Student: A phenylalanine near the start of the target chain lies surrounded by binder side chains. The target is a bacterial HTH araC/xylS-type domain-containing protein, and the design is a 93-residue minibinder.

Target sequence: MNPRTFQRRFKKATGDSPLVYLQRFRVEMSKRMLEKGNRSIEEITFQIGYENSSSFRKVFKKYSGLSPAEYRKKF

Starting design: MERTDDEIIEENLRVLRRFLENFKDDEDAYPVYRRALRFIEIIARIVKDMDDISEEAKKEVKKLYKKIKKRVKRVQRKRRKKKKKKKKKKKKS

Structure prediction before any mutation:
Amino acid sequence: MNPRTFQRRFKKATGDSPLVYLQRFRVEMSKRMLEKGNRSIEEITFQIGYENSSSFRKVFKKYSGLSPAEYRKKF
Amino acid sequence: MERTDDEIIEENLRVLRRFLENFKDDEDAYPVYRRALRFIEIIARIVKDMDDISEEAKKEVKKLYKKIKKRVKRVQRKRRKKKKKKKKKKKKS
Repeated sequence: MNPRTFQRRFKKATGDSPLVYLQRFRVEMSKRMLEKGNRSIEEITFQIGYENSSSFRKVFKKYSGLSPAEYRKKF
Repeated sequence: MERTDDEIIEENLRVLRRFLENFKDDEDAYPVYRRALRFIEIIARIVKDMDDISEEAKKEVKKLYKKIKKRVKRVQRKRRKKKKKKKKKKKKS
């Protein structure tokens, strides 16, 4: 029995672990929120499921190359 | 410390539920809607044949898949209507 059947099958199907895929999805959601409207970074953090904005900023920069503030200014 | 498959699946569902709450009527965000549909489709395909996932979790995945699919169809329809309006306005000018 393999206790990580979901994780293994998910990575085989997508090329990403569930964690990486989820983080990429969160970044995609936040990009749209940053482009449209005037939600604060703290509001977006909560709405995409992060507990604090530090975690959001770190993940966002990792996958987009920009801070959320820089992204909003550019796009 | 390792998270169980059930814990990972539940976290994924929680984020997808927040997606539904925050992207209700945004046809301009159609690519996000398509990503959400692919995400839940992959989850649903995998958990369908797993023996060590609770029946409650399988039901929640199926329920959320139906909701996301319905939302994607609605947003796609709105996006198509918006494109048709732009074509008509452009021709009238």

Tutor: That is the target's Phe6, at one end of a largely helical surface facing two binder helices. Every structure and binding outcome here is computed, and none is measured.

Student: Is the D5E+A36G variant predicted to bind worse than the starting design?

Tutor: Yes, worse. Asp5, in the binder's first helix, hydrogen-bonds to the backbone of target Thr5 and Phe6, and glutamate keeps only the Phe6 bond. In the second helix, glycine gives up most of Ala36's contact with target Phe25. Either loss could matter, and the start remains the working design.

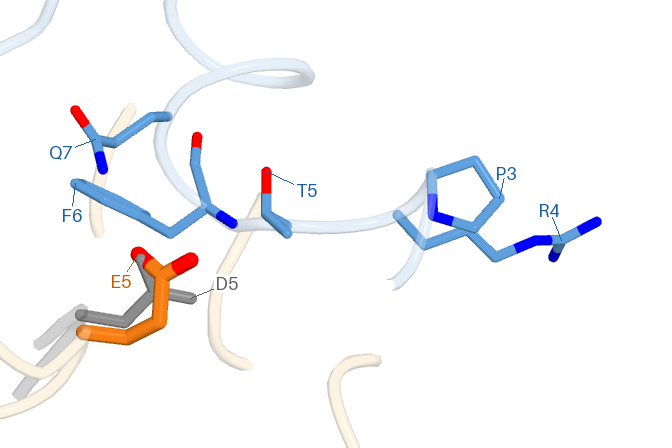
D5E near target Arg4, Thr5 and Phe6, with the old side chain gray, the new one orange and target residues blue. Only one of the repeated predictions is pictured each time, with dashes for its possible hydrogen bonds; the text goes by what most predictions agree on, which may be fewer bonds.

Student: Is the modelled effect of F23N+D49E enhancing, neutral or detrimental?

Tutor: Detrimental. Binder Phe23, at the end of the first helix, lies against target Met29, Arg32 and Met33, while the small, polar asparagine only grazes Met33. Binder Glu49 gains a salt bridge to target Arg9, apparently too little compensation.

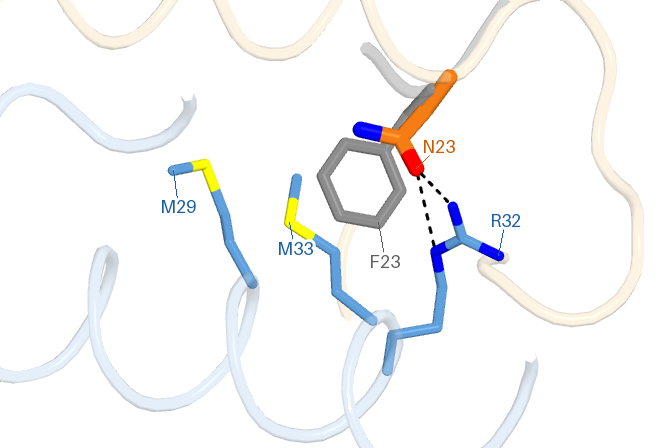
F23N beside target Met29, Arg32 and Met33.

Student: How does D5I+N22A look for predicted binding?

Tutor: Very poor, with a large decline. Isoleucine at binder position 5 touches target Pro3 and Phe6, but its side chain cannot hydrogen-bond. Alanine at 22 loses asparagine's bond to the target's Gln47 backbone and most of its packing there and on Met33. Separate parts of the interface thus loosen together.

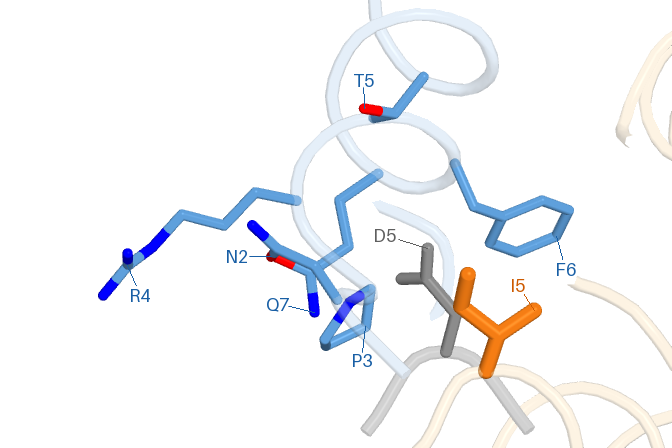
D5I near target Pro3, Arg4, Thr5 and Phe6.

Student: Is F23Y+R38Y expected to bind worse than the working design?

Tutor: Yes, worse. Binder Tyr23 keeps phenylalanine's partners, and Tyr38 rests on target Tyr21, which arginine hardly reached. Elsewhere, binder Val15 loses target Phe25, and binder Asn22 loses its bond to target Gln47. The contacts of the tyrosines themselves don't explain the decline.

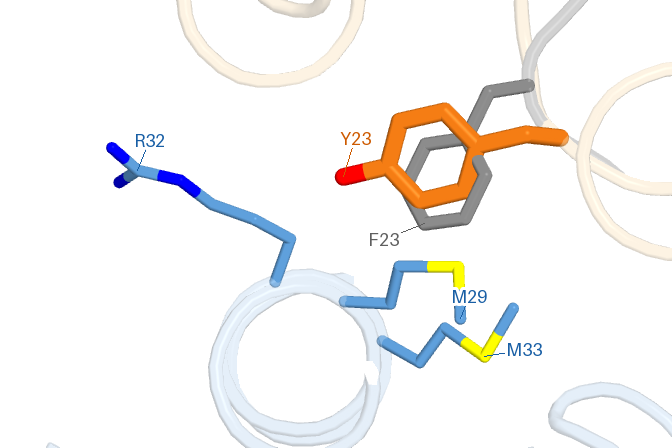
F23Y beside target Met29, Arg32 and Met33.

Student: How would you classify the computed effect of L16R+R18H?

Tutor: Strongly detrimental. Both lie in the binder's first helix. Arg16 still meets target Phe25, but brings a charge where leucine offered plain hydrocarbon, which may be costly. His18 trades arginine's backbone bond to target Phe46 for one to Gln47, and loses the packing on Phe46 and Gly49.

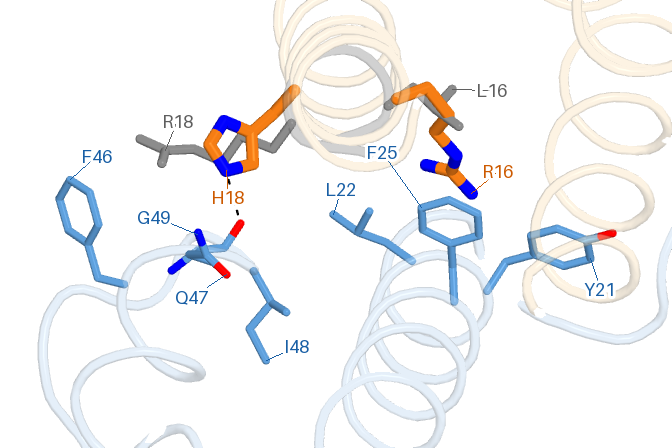
L16R and R18H with target Phe25, Phe46, Gln47 and Gly49.

Student: What is the binding forecast for I42M+I43V?

Tutor: Poor, as binding deteriorates. In the binder's second helix, Met42 keeps isoleucine's contacts with target Phe10 and Thr14 and adds Ala13, while Val43 still touches target Phe6. No partner disappears, so the cause is unclear. Perhaps flexible methionine and shorter valine fit less snugly.

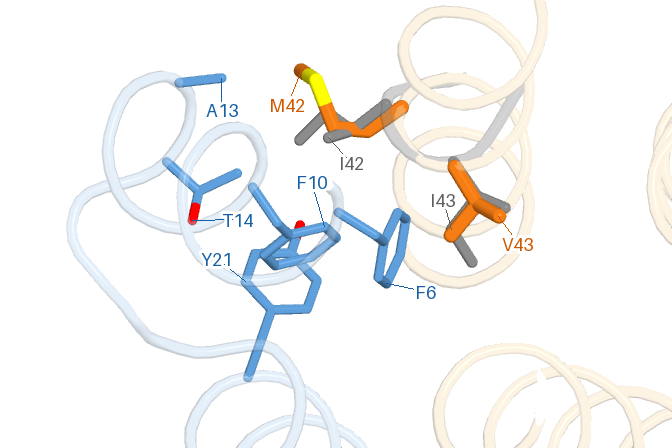
I42M and I43V against target Phe6, Phe10, Ala13 and Thr14.

Student: Does D5E+I46V bind worse in the model?

Tutor: Yes, it does. Binder Glu5 again lacks the backbone bond to target Thr5. Valine at binder position 46 retains target Phe6 and Arg9 but no longer reaches Phe10, which suggests that isoleucine's extra carbon helps fill the space between those rings.

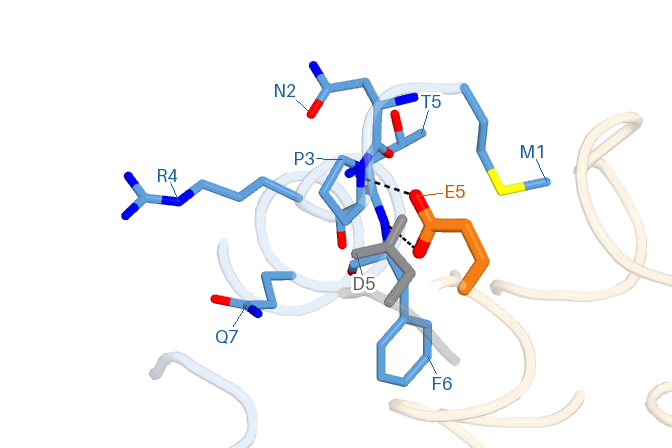
D5E alongside target Arg4, Thr5 and Phe6.

Student: Is E2A+D28E predicted to be enhancing, neutral or detrimental?

Tutor: Enhancing, and it becomes the working design. Both mutations are in binder loops, and both remove salt bridges: Glu2's to target Arg4 and Asp28's to target Arg32. Binder Asn22 gains a hydrogen bond to target Arg39. Salt bridges at an interface's edge compete with water and may be worth little, though these contacts don't fully explain the gain.

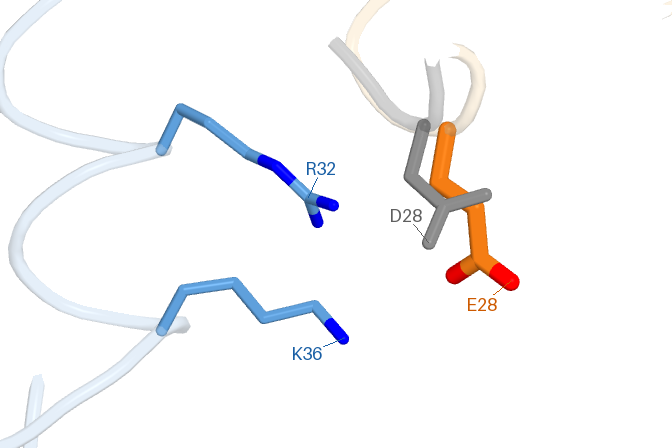
D28E near target Arg32 and Lys36.

Student: How does V15S+F19L look in the predictions?

Tutor: Very poor, with binding falling sharply. Binder Val15 packs against target Leu22, Phe25 and Arg26, whereas serine makes only glancing contact. Leu19 still meets target Phe25 and Met29, but without an aromatic ring. A hydroxyl by this greasy patch or the smaller side chain at 19 could be responsible.

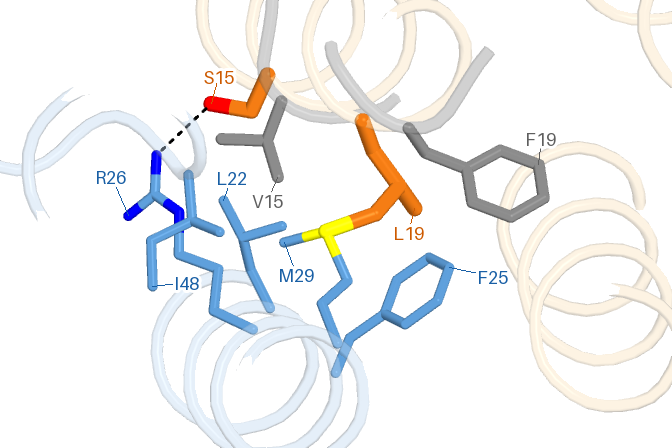
V15S and F19L facing target Leu22, Phe25, Arg26 and Met29.

Student: Is F39Y+D52N expected to bind worse than the working design?

Tutor: Yes, worse. Phe39, in the binder's second helix, nestles among target Phe10, Tyr21, Leu22 and Phe25. Tyrosine loses Leu22, perhaps because its hydroxyl sits awkwardly in so nonpolar a pocket. In a binder loop, Asn52 also lets go of target Met1.

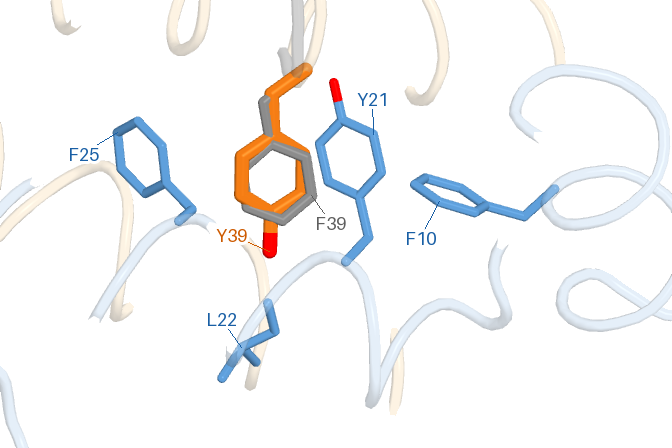
F39Y among target Phe10, Tyr21, Leu22 and Phe25.

Student: How do you classify the modelled effect of D5E+I42K?

Tutor: Detrimental, by a wide margin. This time binder Glu5 preserves aspartate's contacts. Lysine at binder position 42 keeps target Thr14 but loses Phe10, so replacing a hydrophobic side chain with a charged one is the likelier culprit, though it isn't tested alone.

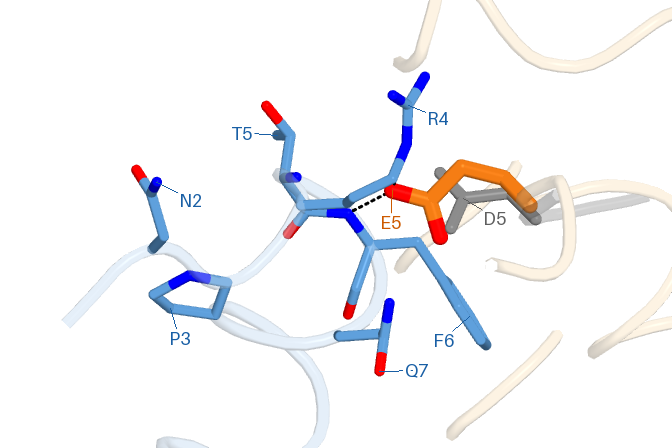
D5E next to target Arg4, Thr5 and Phe6.

Student: What is the outlook for V15G+N22I?

Tutor: Promising: predicted binding improves, and both mutations join the working design. Binder Ile22 gives up asparagine's bond to target Arg39, but keeps Met33 and Gln47 and adds Ile48, nonpolar company that should suit it. Gly15 sheds most of valine's packing, while nearby binder Glu11 and Asn12 gain contact with target Leu19 and Pro18, respectively. The helix may settle differently, and neither mutation can take sole credit.

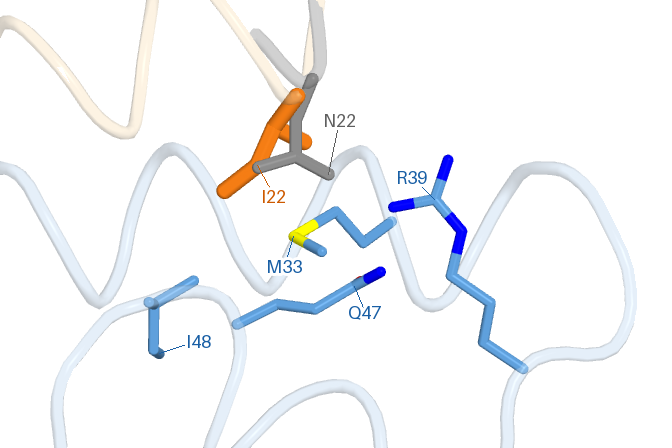
N22I with target Met33, Arg39, Gln47 and Ile48.

Student: Is L16I+F23L predicted to bind worse than this new working design?

Tutor: Yes, far worse. Binder Ile16 scarcely reaches target Phe25, where leucine packed. Binder Leu23 loses target Met29 and Met33 and only brushes Arg32. Both replacements are hydrophobic, so shape and reach seem to matter as well.

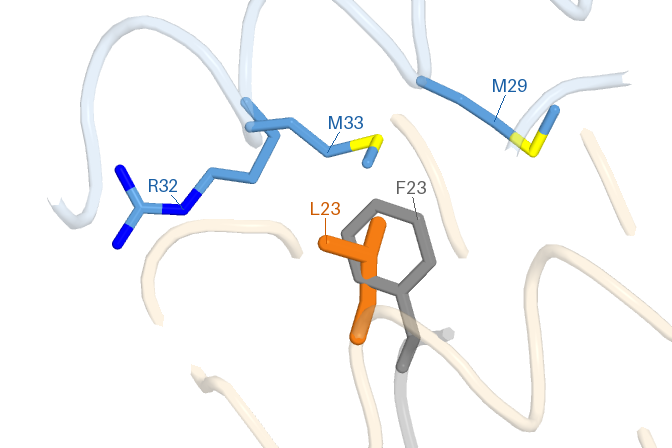
F23L beside target Met29, Arg32 and Met33.

Student: Which class does R3L+D52N fall into?

Tutor: Neutral in the model, so the working design stays. Near the binder's N-terminus, Leu3 loses arginine's backbone hydrogen bond with target Arg4 and skims Leu19. Binder Asn52 drops a faint contact with target Thr5. These loop positions appear to contribute little.

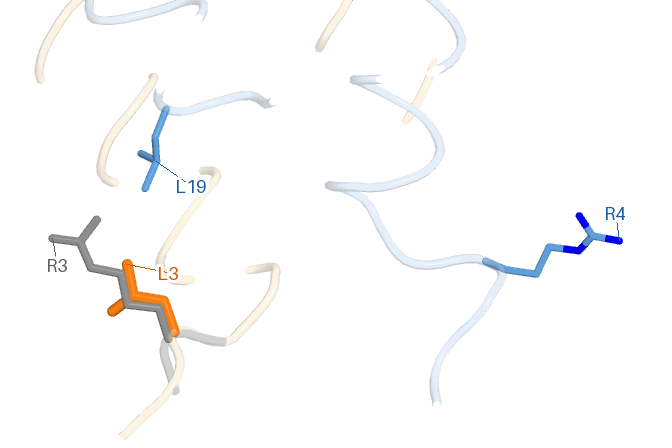
R3L near target Arg4 and Leu19.

Student: How does R18F+E28D look for computed binding?

Tutor: Poor, as it weakens. Binder Phe18 still covers target Ile48 and Gly49, but its ring cannot replace arginine's hydrogen bond to the Phe46 backbone. Restoring binder Asp28 doesn't restore the salt bridge to target Arg32. The missing backbone bond is a plausible cause, though the reversal may contribute.

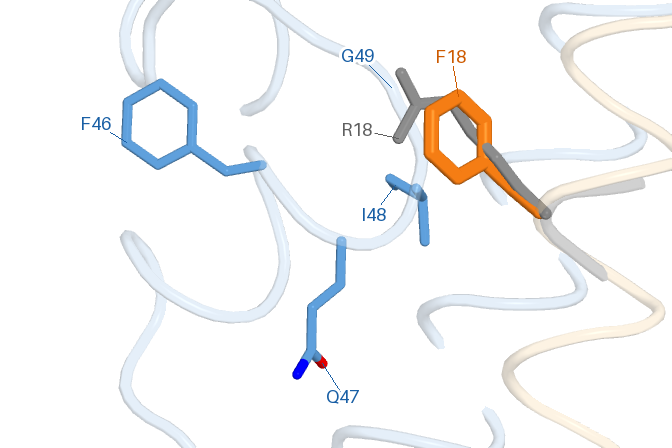
R18F by target Phe46, Ile48 and Gly49.

Student: Is M50D+D52N expected to be worse at binding?

Tutor: No, it is comparable, and it isn't carried forward. In the loop after the binder's second helix, Asp50 keeps target Thr5 but loses methionine's contact with Phe6. Asn52 only flanks the target's N-terminus. This rim seems tolerant, perhaps because other binder residues still cover Phe6.

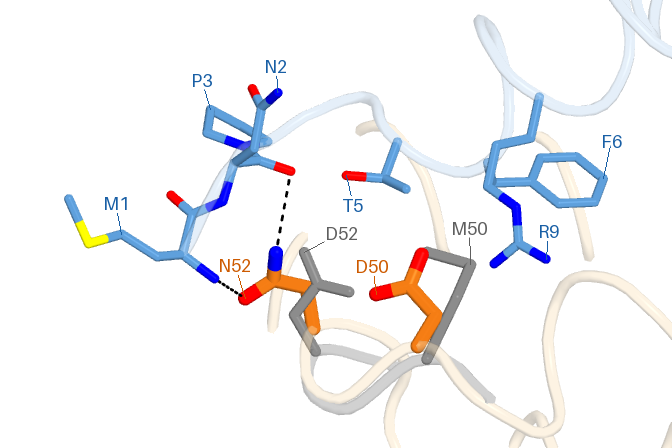
M50D and D52N near target Met1, Asn2, Thr5 and Phe6.

Student: Is F19G+F39D enhancing, neutral or detrimental in the predictions?

Tutor: Detrimental. Binder Gly19 leaves only traces of the ring's contact with target Phe25 and Met29. Binder Asp39 loses target Phe10 and Leu22, hardly meets Tyr21 and Phe25, and brings a charge toward a hydrophobic pocket. Binder Val32 and Ile42 pick up contacts, apparently not enough to replace the rings.

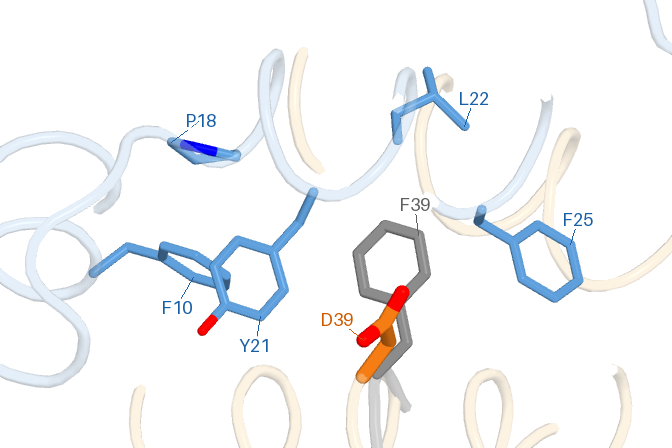
F39D among target Phe10, Tyr21, Leu22 and Phe25.

Student: Which design comes out best overall?

Tutor: The one carrying E2A+D28E+V15G+N22I. It is predicted to bind better than the start, and its interface is modelled with confidence.

Final design: MARTDDEIIEENLRGLRRFLEIFKDDEEAYPVYRRALRFIEIIARIVKDMDDISEEAKKEVKKLYKKIKKRVKRVQRKRRKKKKKKKKKKKKS

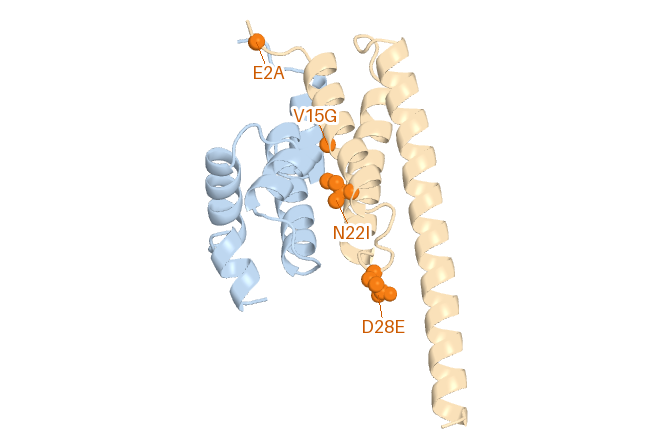
The final complex, with the target pale blue, the binder pale orange and side chains that differ from the start as orange spheres.

Student: So what does this target want from a binder?

Tutor: The predictions favor close hydrophobic coverage of its helices, though paired mutations make each position's role an inference. Binder Phe39 fills the pocket between target Phe10, Tyr21, Leu22 and Phe25. Binder Leu16 and Phe19 cover target Phe25, Phe23 lies across the target's methionines, and Ile22 reaches target Ile48. Isoleucines at binder positions 42, 43 and 46 suit the patch around target Phe6 and Phe10.

The favored polar residues bond to the target's backbone: binder Asp5 at Thr5 and Phe6, and binder Arg18 at Phe46. The loop salt bridges from binder positions 2 and 28 look dispensable, positions 3, 50 and 52 look tolerant, and glycine works at 15 alongside Ile22.

The predictions argue against charges or hydroxyls in the hydrophobic contacts, against shrinking the phenylalanines, and against assuming that a similar side chain will fit equally well.